Designing a nanobody against a Bradyrhizobium phage protein

The target is a phage protein from Bradyrhizobium: MPFSVRGYYADRPQMVTKETARRAFAKAVEWHVVERFTDVTVSDGKKSYSIDEFSLAMAHQEIANTVEAAAELGPKGEGEMKFNSTTRAT

The starting nanobody, numbered sequentially along its chain: EVQLVESGGGQVETGGSLRLSCQASGSVSSILFMAWFRQRPGKEREFVATIILRGGLTTYGSSVKGRFTISRDNAKSTVYLQMNSLKPEDTAVYYCYAVTEDSSSWGQGTQVTVSS

This is the structural model for those sequences.
């Protein structure tokens, strides 16, 4: 599920797409802190988040993923997704 | 990868204070944010506080706001949780959590017990 990072640079709207929540968050923080963008948000296609809201959402999703991983040895086919919070090492 | 080690837990009386530490090692320069979570007996792990390392933006859970303070050490890859005015409801295992662009990590947890 792609994530959209939006913000304003010199009052001009900008948007980029990232494939993972962590990469979207990293871009959002870079825009907000380093590049001095304003009104930076991240969207998962359903909801739009401020940077701090998105960090909380990622942490809660990680708790949910941990529970699902613990059950992975038993049931099959139930890795329902709310976020794709895991990034491959590629 | 990032490894996290919590310390500073222990037993304290109601109204007391503790300071938890979370020391990060490994790819620490890539950490985007760190957080504290806790798991109270019989409950799910719940949010306590976050700090976004660049810029220092902090956020707190409503049950701890005004009593707990998350902070960082400029010279170390360490985040602290100062816990004041402790209540029996604060008894939990406290977990440190960190996110990089490529991974996330949990610490092993440190027990905090607040007695009456």
């Amino acid at each position: 599920m792609p994530f959209s990072v939006r913000g304003y640079y010199a009052d001009r709207p900008q948007m980029v797409t990232k494939e993972t929540a962590r990469r979207a968050f990293a871009k959002a923080v870079e825009w907000h802190v380093v590049e001095r963008f304003t009104d930076v948000t991240v969207s998962d296609g359903k909801k739009s988040y401020s940077i701090d809201e998105f960090s909380l959402a990622m942490a809660h999703q990680e708790i949910a993923n941990t529970v699902e991983a613990a059950a992975e040895l038993g049931p099959k086919g139930e890795g329902e997704m709310k976020f794709n919070s895991t990034t491959r090492a590629t | 990868e990032v490894q996290l080690v919590e310390s500073g837990g222990g037993q304290v009386e109601t109204g007391g204070s503790l300071r938890l530490s979370c020391q990060a090692s490994g790819s620490v320069s890539s950490i985007l944010f760190m957080a504290w979570f806790r798991q109270r007996p019989g409950k799910e792990r719940e949010f306590v506080a976050t700090i976004i390392l660049r810029g220092g933006l902090t956020t707190y859970g409503s049950s701890v706001k005004g009593r707990f303070t998350i902070s960082r050490d400029n010279a170390k890859s360490t985040v602290y949780l100062q816990m004041n005015s402790l209540k029996p409801e604060d008894t939990a295992v406290y977990y440190c959590y960190a996110v990089t662009e490529d991974s996330s990590s949990w610490g092993q947890g440190t027990q905090v017990t607040v007695s009456s």

All structures and binding effects here come from computer predictions, not laboratory measurements.

The first mutant combines I52V, R54A and V99M, which leave the predicted hold on the target looser than that of the starting design, our baseline. Originally, the binder's Ile52 rests against target Phe25, Val29 and Ile51, its Arg54 against Val33, and its Val99 against Arg22. The mutant cannot be placed reliably, and no single change can be blamed.

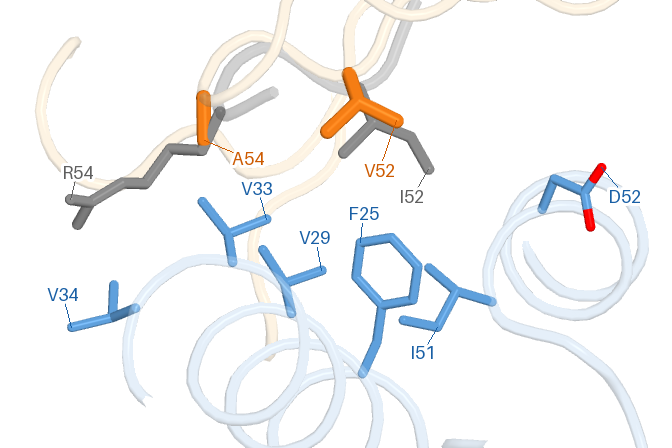
I52V and R54A overlaid on the baseline pose, with old side chains gray, new ones orange, and target residues including Phe25, Val29 and Val33 blue. Throughout, dashed lines are the polar contacts of just the one model drawn; the description keeps to bonds found in a majority of the models.

With S30G, F33R and I52V, the binder likely ranks far below the baseline. Its Ser30 has no lasting contact, but Phe33 lies against target Phe25, Ser55 and Met58. No clear pose emerges, perhaps because two side chains that meet Phe25 change together.

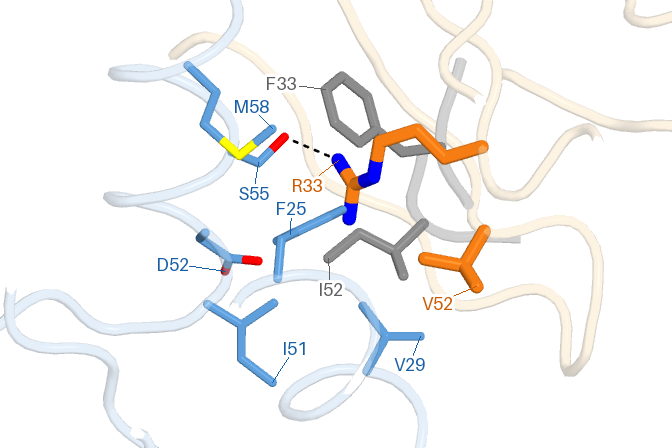
F33R and I52V near target Phe25, Val29, Ser55 and Met58.

L32Y is predicted to reduce affinity compared with the baseline. The binder's Leu32 touches target Phe25 and Ala26. Tyrosine's placement is uncertain, but its larger, hydroxyl-tipped ring may fit this nonpolar patch poorly.

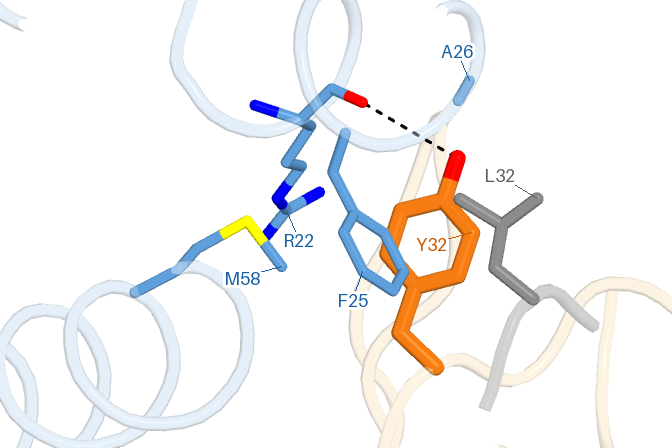
L32Y beside target Phe25 and Ala26.

Put simply, Y97R with E101R should make the binder stick less tightly. Its Tyr97 lies against target Ala59 and Glu62, while Glu101 touches Arg23 and Ala26 and makes a backbone hydrogen bond to Arg22. The new contacts are unresolved, though positive charge near two target arginines could be repelled.

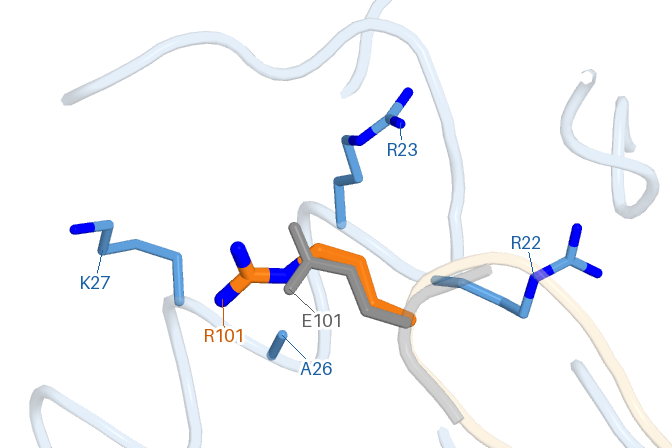
E101R overlaid on the baseline pose, near target Arg22, Arg23 and Ala26.

Y97D loosens the modelled hold on the target and leaves the pose in doubt. Aspartate plausibly loses the ring's packing against target Ala59 and Glu62 while bringing a negative charge toward that glutamate.

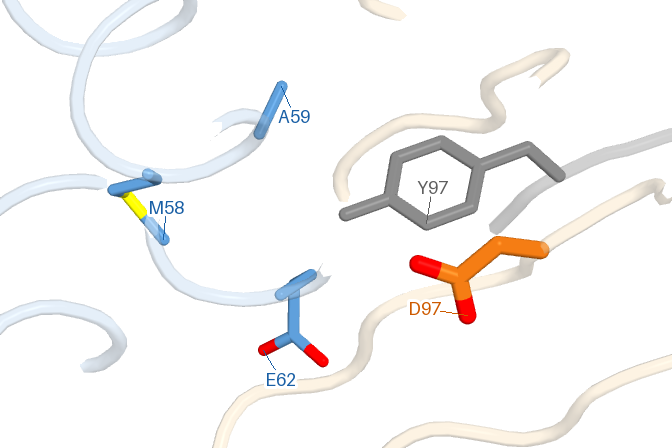
Y97D with target Met58, Ala59 and Glu62.

With I52L, R54K and T100R, the binder likely falls below the baseline. Two conservative changes reshape side chains facing target Phe25, Val29 and Val33, and the third puts arginine where threonine grazes target Arg22. Without a dependable pose, poor fit and charge repulsion both remain possible.

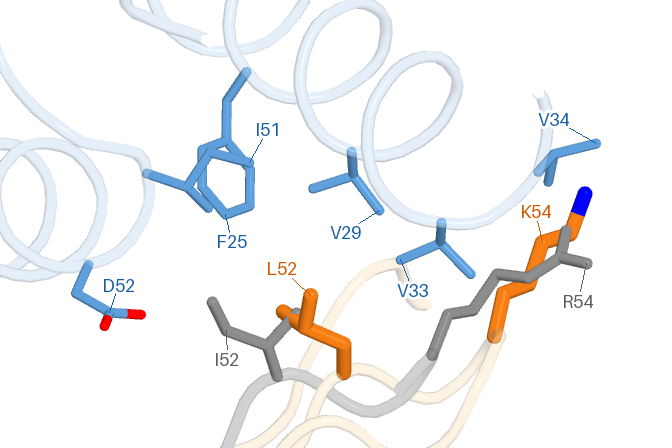
I52L and R54K near target Phe25, Val29 and Val33.

F33D is predicted to reduce affinity sharply, and no convincing complex forms. Trading an aromatic ring for a short, charged side chain probably removes hydrophobic cover from target Phe25 and Met58.

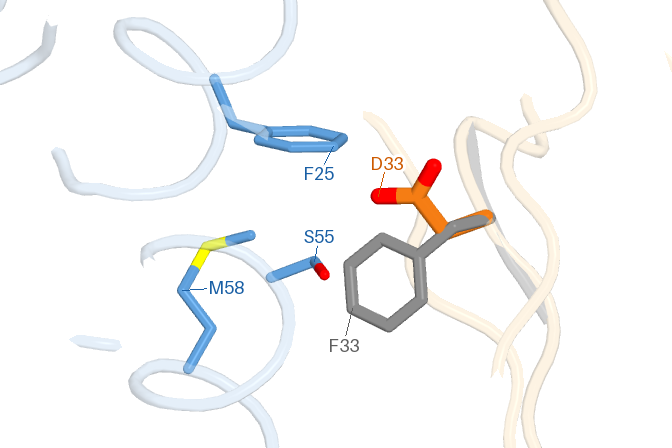
F33D overlaid on the baseline pose, with target Phe25, Ser55 and Met58.

F33R with V99M should make the binder stick more tightly, and this mutant becomes the baseline. Arg33 keeps phenylalanine's contacts with target Phe25 and Met58, gives up Ser55, and adds a salt bridge to Glu62. Met99 reaches target Phe25 and Met58 as well as Arg22, valine's only partner. Arginine's long stem can pack while its tip pairs with an acid, and methionine may fill the space alongside. The pose shifts, separating binder Phe37, Arg45 and Tyr97 from target His60, Ile63 and Ala59, respectively.

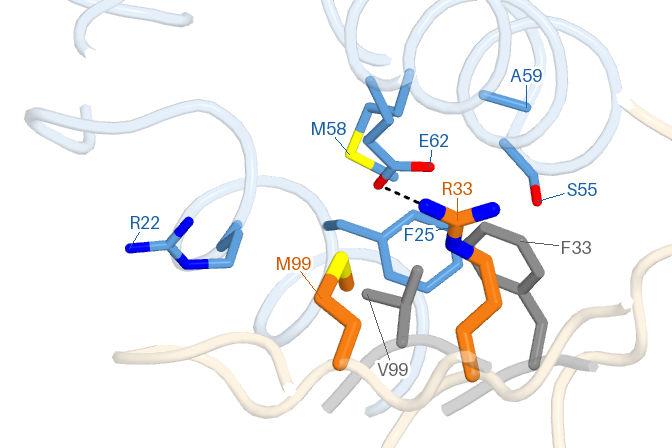
F33R and V99M among target Arg22, Phe25, Met58 and Glu62.

L32F leaves the predicted hold looser than the new baseline's. The binder's Leu32 now touches only target Ala26. Phenylalanine also reaches Phe25, but binder Arg33 loses target Met58, suggesting that bulk here disturbs its neighbor.

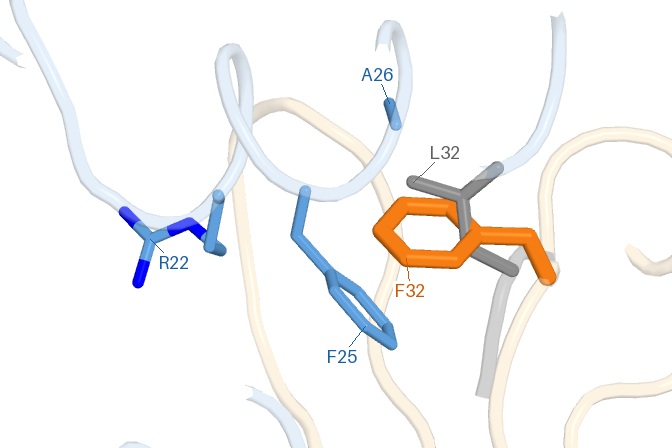
L32F beside target Arg22, Phe25 and Ala26.

With L57P and T100A, the binder likely ranks far below the baseline. Its Leu57 leans on target Asp52, while Thr100 only brushes Arg22. The mutant has no trustworthy pose. Proline may distort the binder's CDR2 loop, though its effect is not isolated.

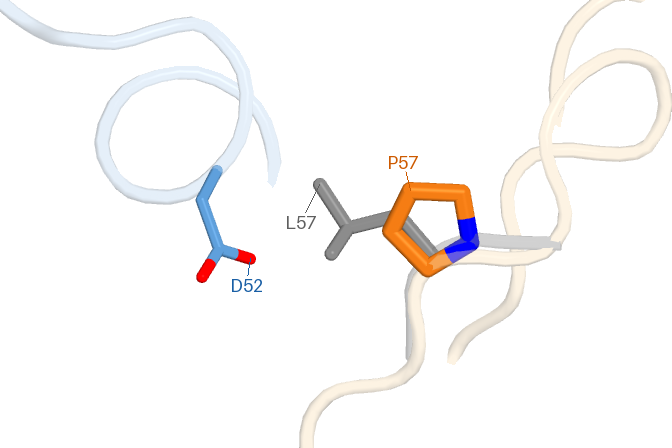
L57P overlaid on the baseline pose, next to target Asp52.

R54A with M99V is predicted to weaken affinity greatly. The binder's Arg54 lies against target Val33 and Val34, and Met99 spans Arg22, Phe25 and Met58. The new arrangement is unclear, but shortening both side chains probably strips away packing.

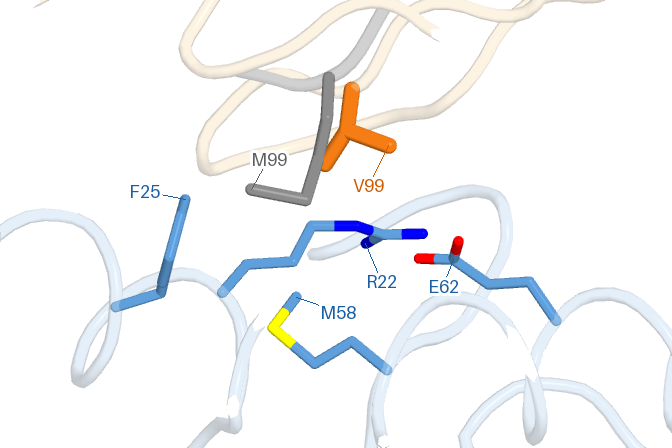
M99V with target Arg22, Phe25 and Met58.

Put simply, R33M is expected to make the binder stick less tightly. Methionine keeps target Phe25 and picks up Ser55, but loses Met58 and the salt bridge to Glu62. This suggests that arginine's charged tip offers something a long, neutral chain cannot.

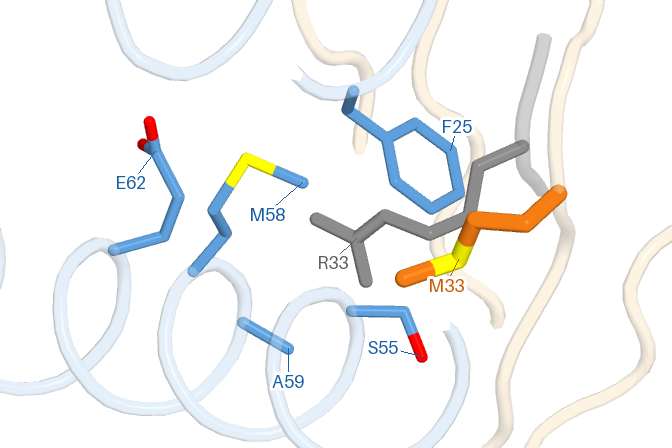
R33M near target Phe25, Ser55, Met58 and Glu62.

R54S and M99V leave the computed hold much looser, with no settled pose. Polar serine, like alanine, is much shorter than the arginine that meets target Val33 and Val34. Suspicion again falls on losing binder Met99, although position 54 changes both times.

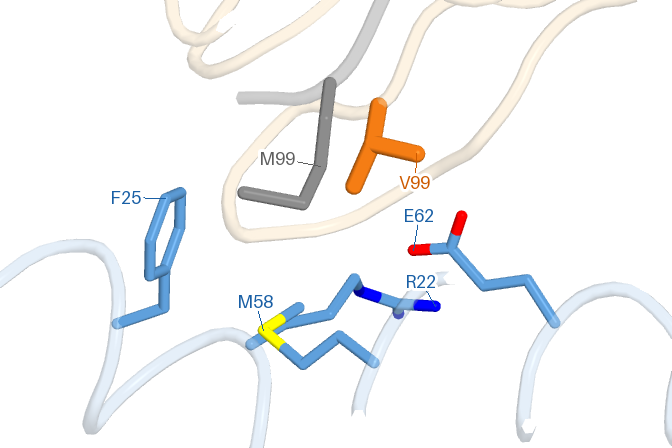
M99V facing target Arg22, Phe25, Met58 and Glu62.

With R33H and T59I, the binder likely drops far below the baseline and cannot be confidently positioned. Histidine, shorter and mostly neutral, probably cannot keep the salt bridge to target Glu62. The binder's Thr59 only skims target Asp52, but its change may contribute.

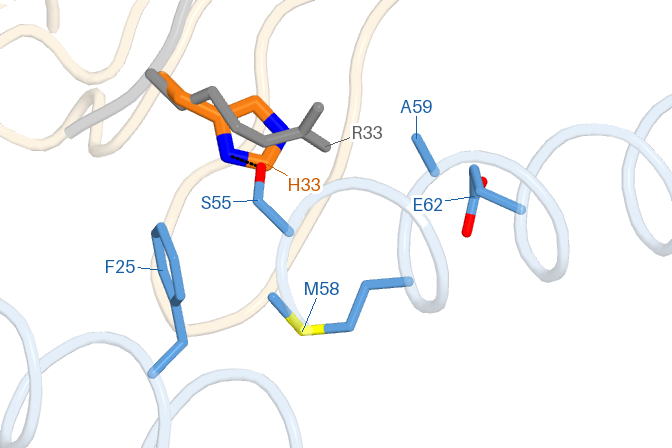
R33H near target Phe25, Met58 and Glu62.

Together, S30G, I52V and S104G are predicted to enhance affinity, and all three join the baseline. Val52 keeps isoleucine's contacts with target Phe25 and Val29, Gly30 still has no steady partner, and Gly104 now grazes target Arg22. Binder Glu101 loses target Ala26. These contacts do not explain the gain. Context seems to matter, since this design differs from the poorly ranked second mutant only by V99M and S104G.

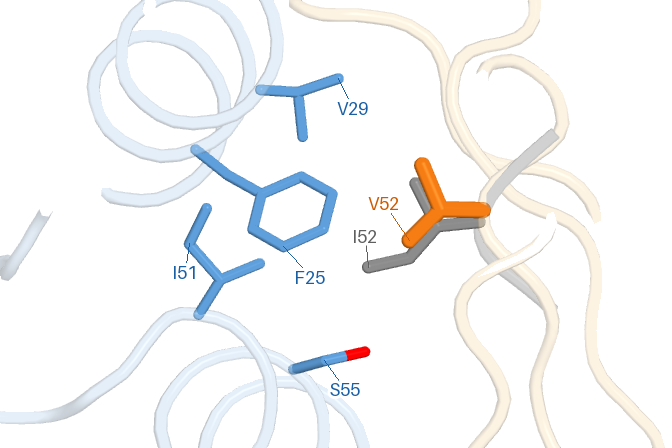
I52V beside target Phe25 and Val29.

L32Q should make the binder stick far less tightly. Leucine offers target Ala26 a nonpolar surface, whereas glutamine's amide needs hydrogen-bond partners. That mismatch is a plausible cause, though the pose is too uncertain to confirm it.

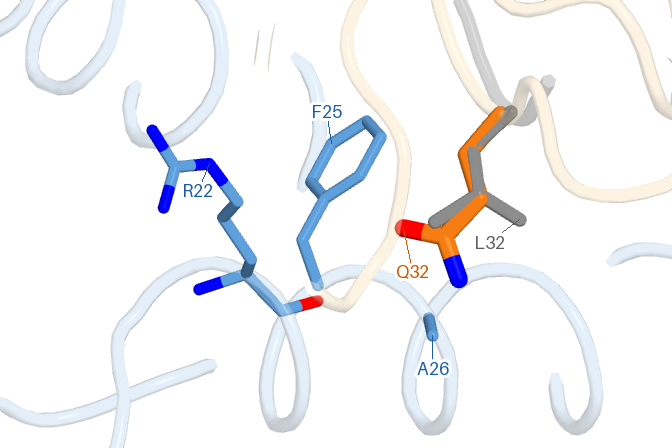
L32Q overlaid on the baseline pose, near target Phe25 and Ala26.

M34V leaves the predicted hold tighter and is carried forward. Neither side chain steadily touches the target. However, neighboring binder Arg33 gains hydrogen bonds to the side chain and backbone of target Ser55, and binder Ser103 gains a backbone hydrogen bond to Arg22. Valine may act indirectly by adjusting how the CDR1 loop sits.

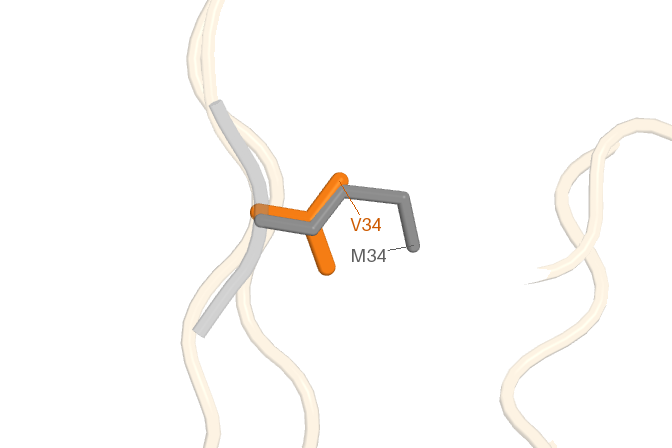
M34V, with no target residue close enough to be drawn.

With L57I and D102E, the binder likely ranks far below the baseline. Its Leu57 fits against target Ile51 and Asp52, and Asp102 forms a salt bridge with target Arg23. Both changes preserve chemistry, yet no reliable pose remains, so branching, reach or both may matter.

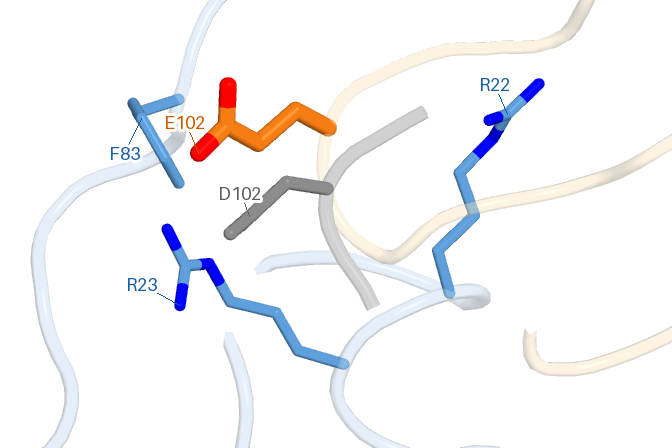
D102E near target Arg22, Arg23 and Phe83.

The best design carries S30G, F33R, M34V, I52V, V99M and S104G. It is predicted to bind far better than the start, with moderate confidence in its interface: EVQLVESGGGQVETGGSLRLSCQASGSVSGILRVAWFRQRPGKEREFVATIVLRGGLTTYGSSVKGRFTISRDNAKSTVYLQMNSLKPEDTAVYYCYAMTEDSGSWGQGTQVTVSS

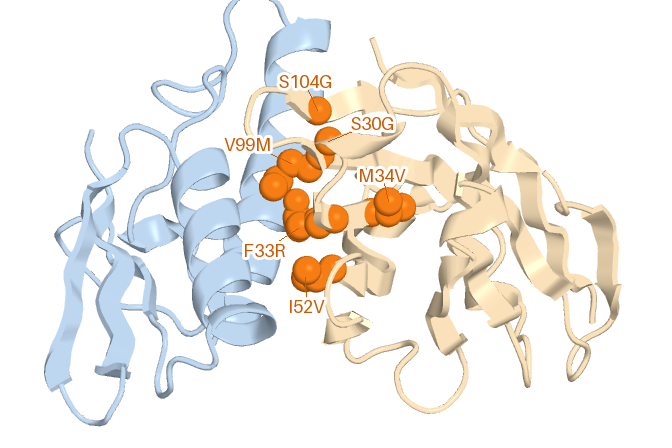
The final complex, with the target pale blue, the binder pale orange and side chains that differ from the start as orange spheres.

The predictions favor a binder that covers the target's hydrophobic Phe25 and Met58 while pairing with nearby charges. Arginine at binder position 33 does both, reaching target Glu62 and Ser55, and does well here only alongside methionine at 99. Leucine at 32 suits target Ala26, and valine at 52 suffices for Phe25 and Val29. Away from direct contact, valine is preferred to methionine at 34.

Around this center, the favored binder keeps Tyr97 against target Glu62, Leu57 against Ile51 and Asp52, and acidic Glu101 and Asp102 beside Arg23. Its framework aromatics Phe37, Phe47 and Trp106, never varied, cover the target helix from Leu56 to Thr66.

The predictions argue against aromatic rings or glutamine at binder position 32, aspartate at 33 or 97, and methionine in place of Arg33. Less certainly, because these changes come in combinations, they also discourage shortening Arg54 and Met99, replacing Leu57 or Asp102, and adding positive charge near target Arg22 and Arg23.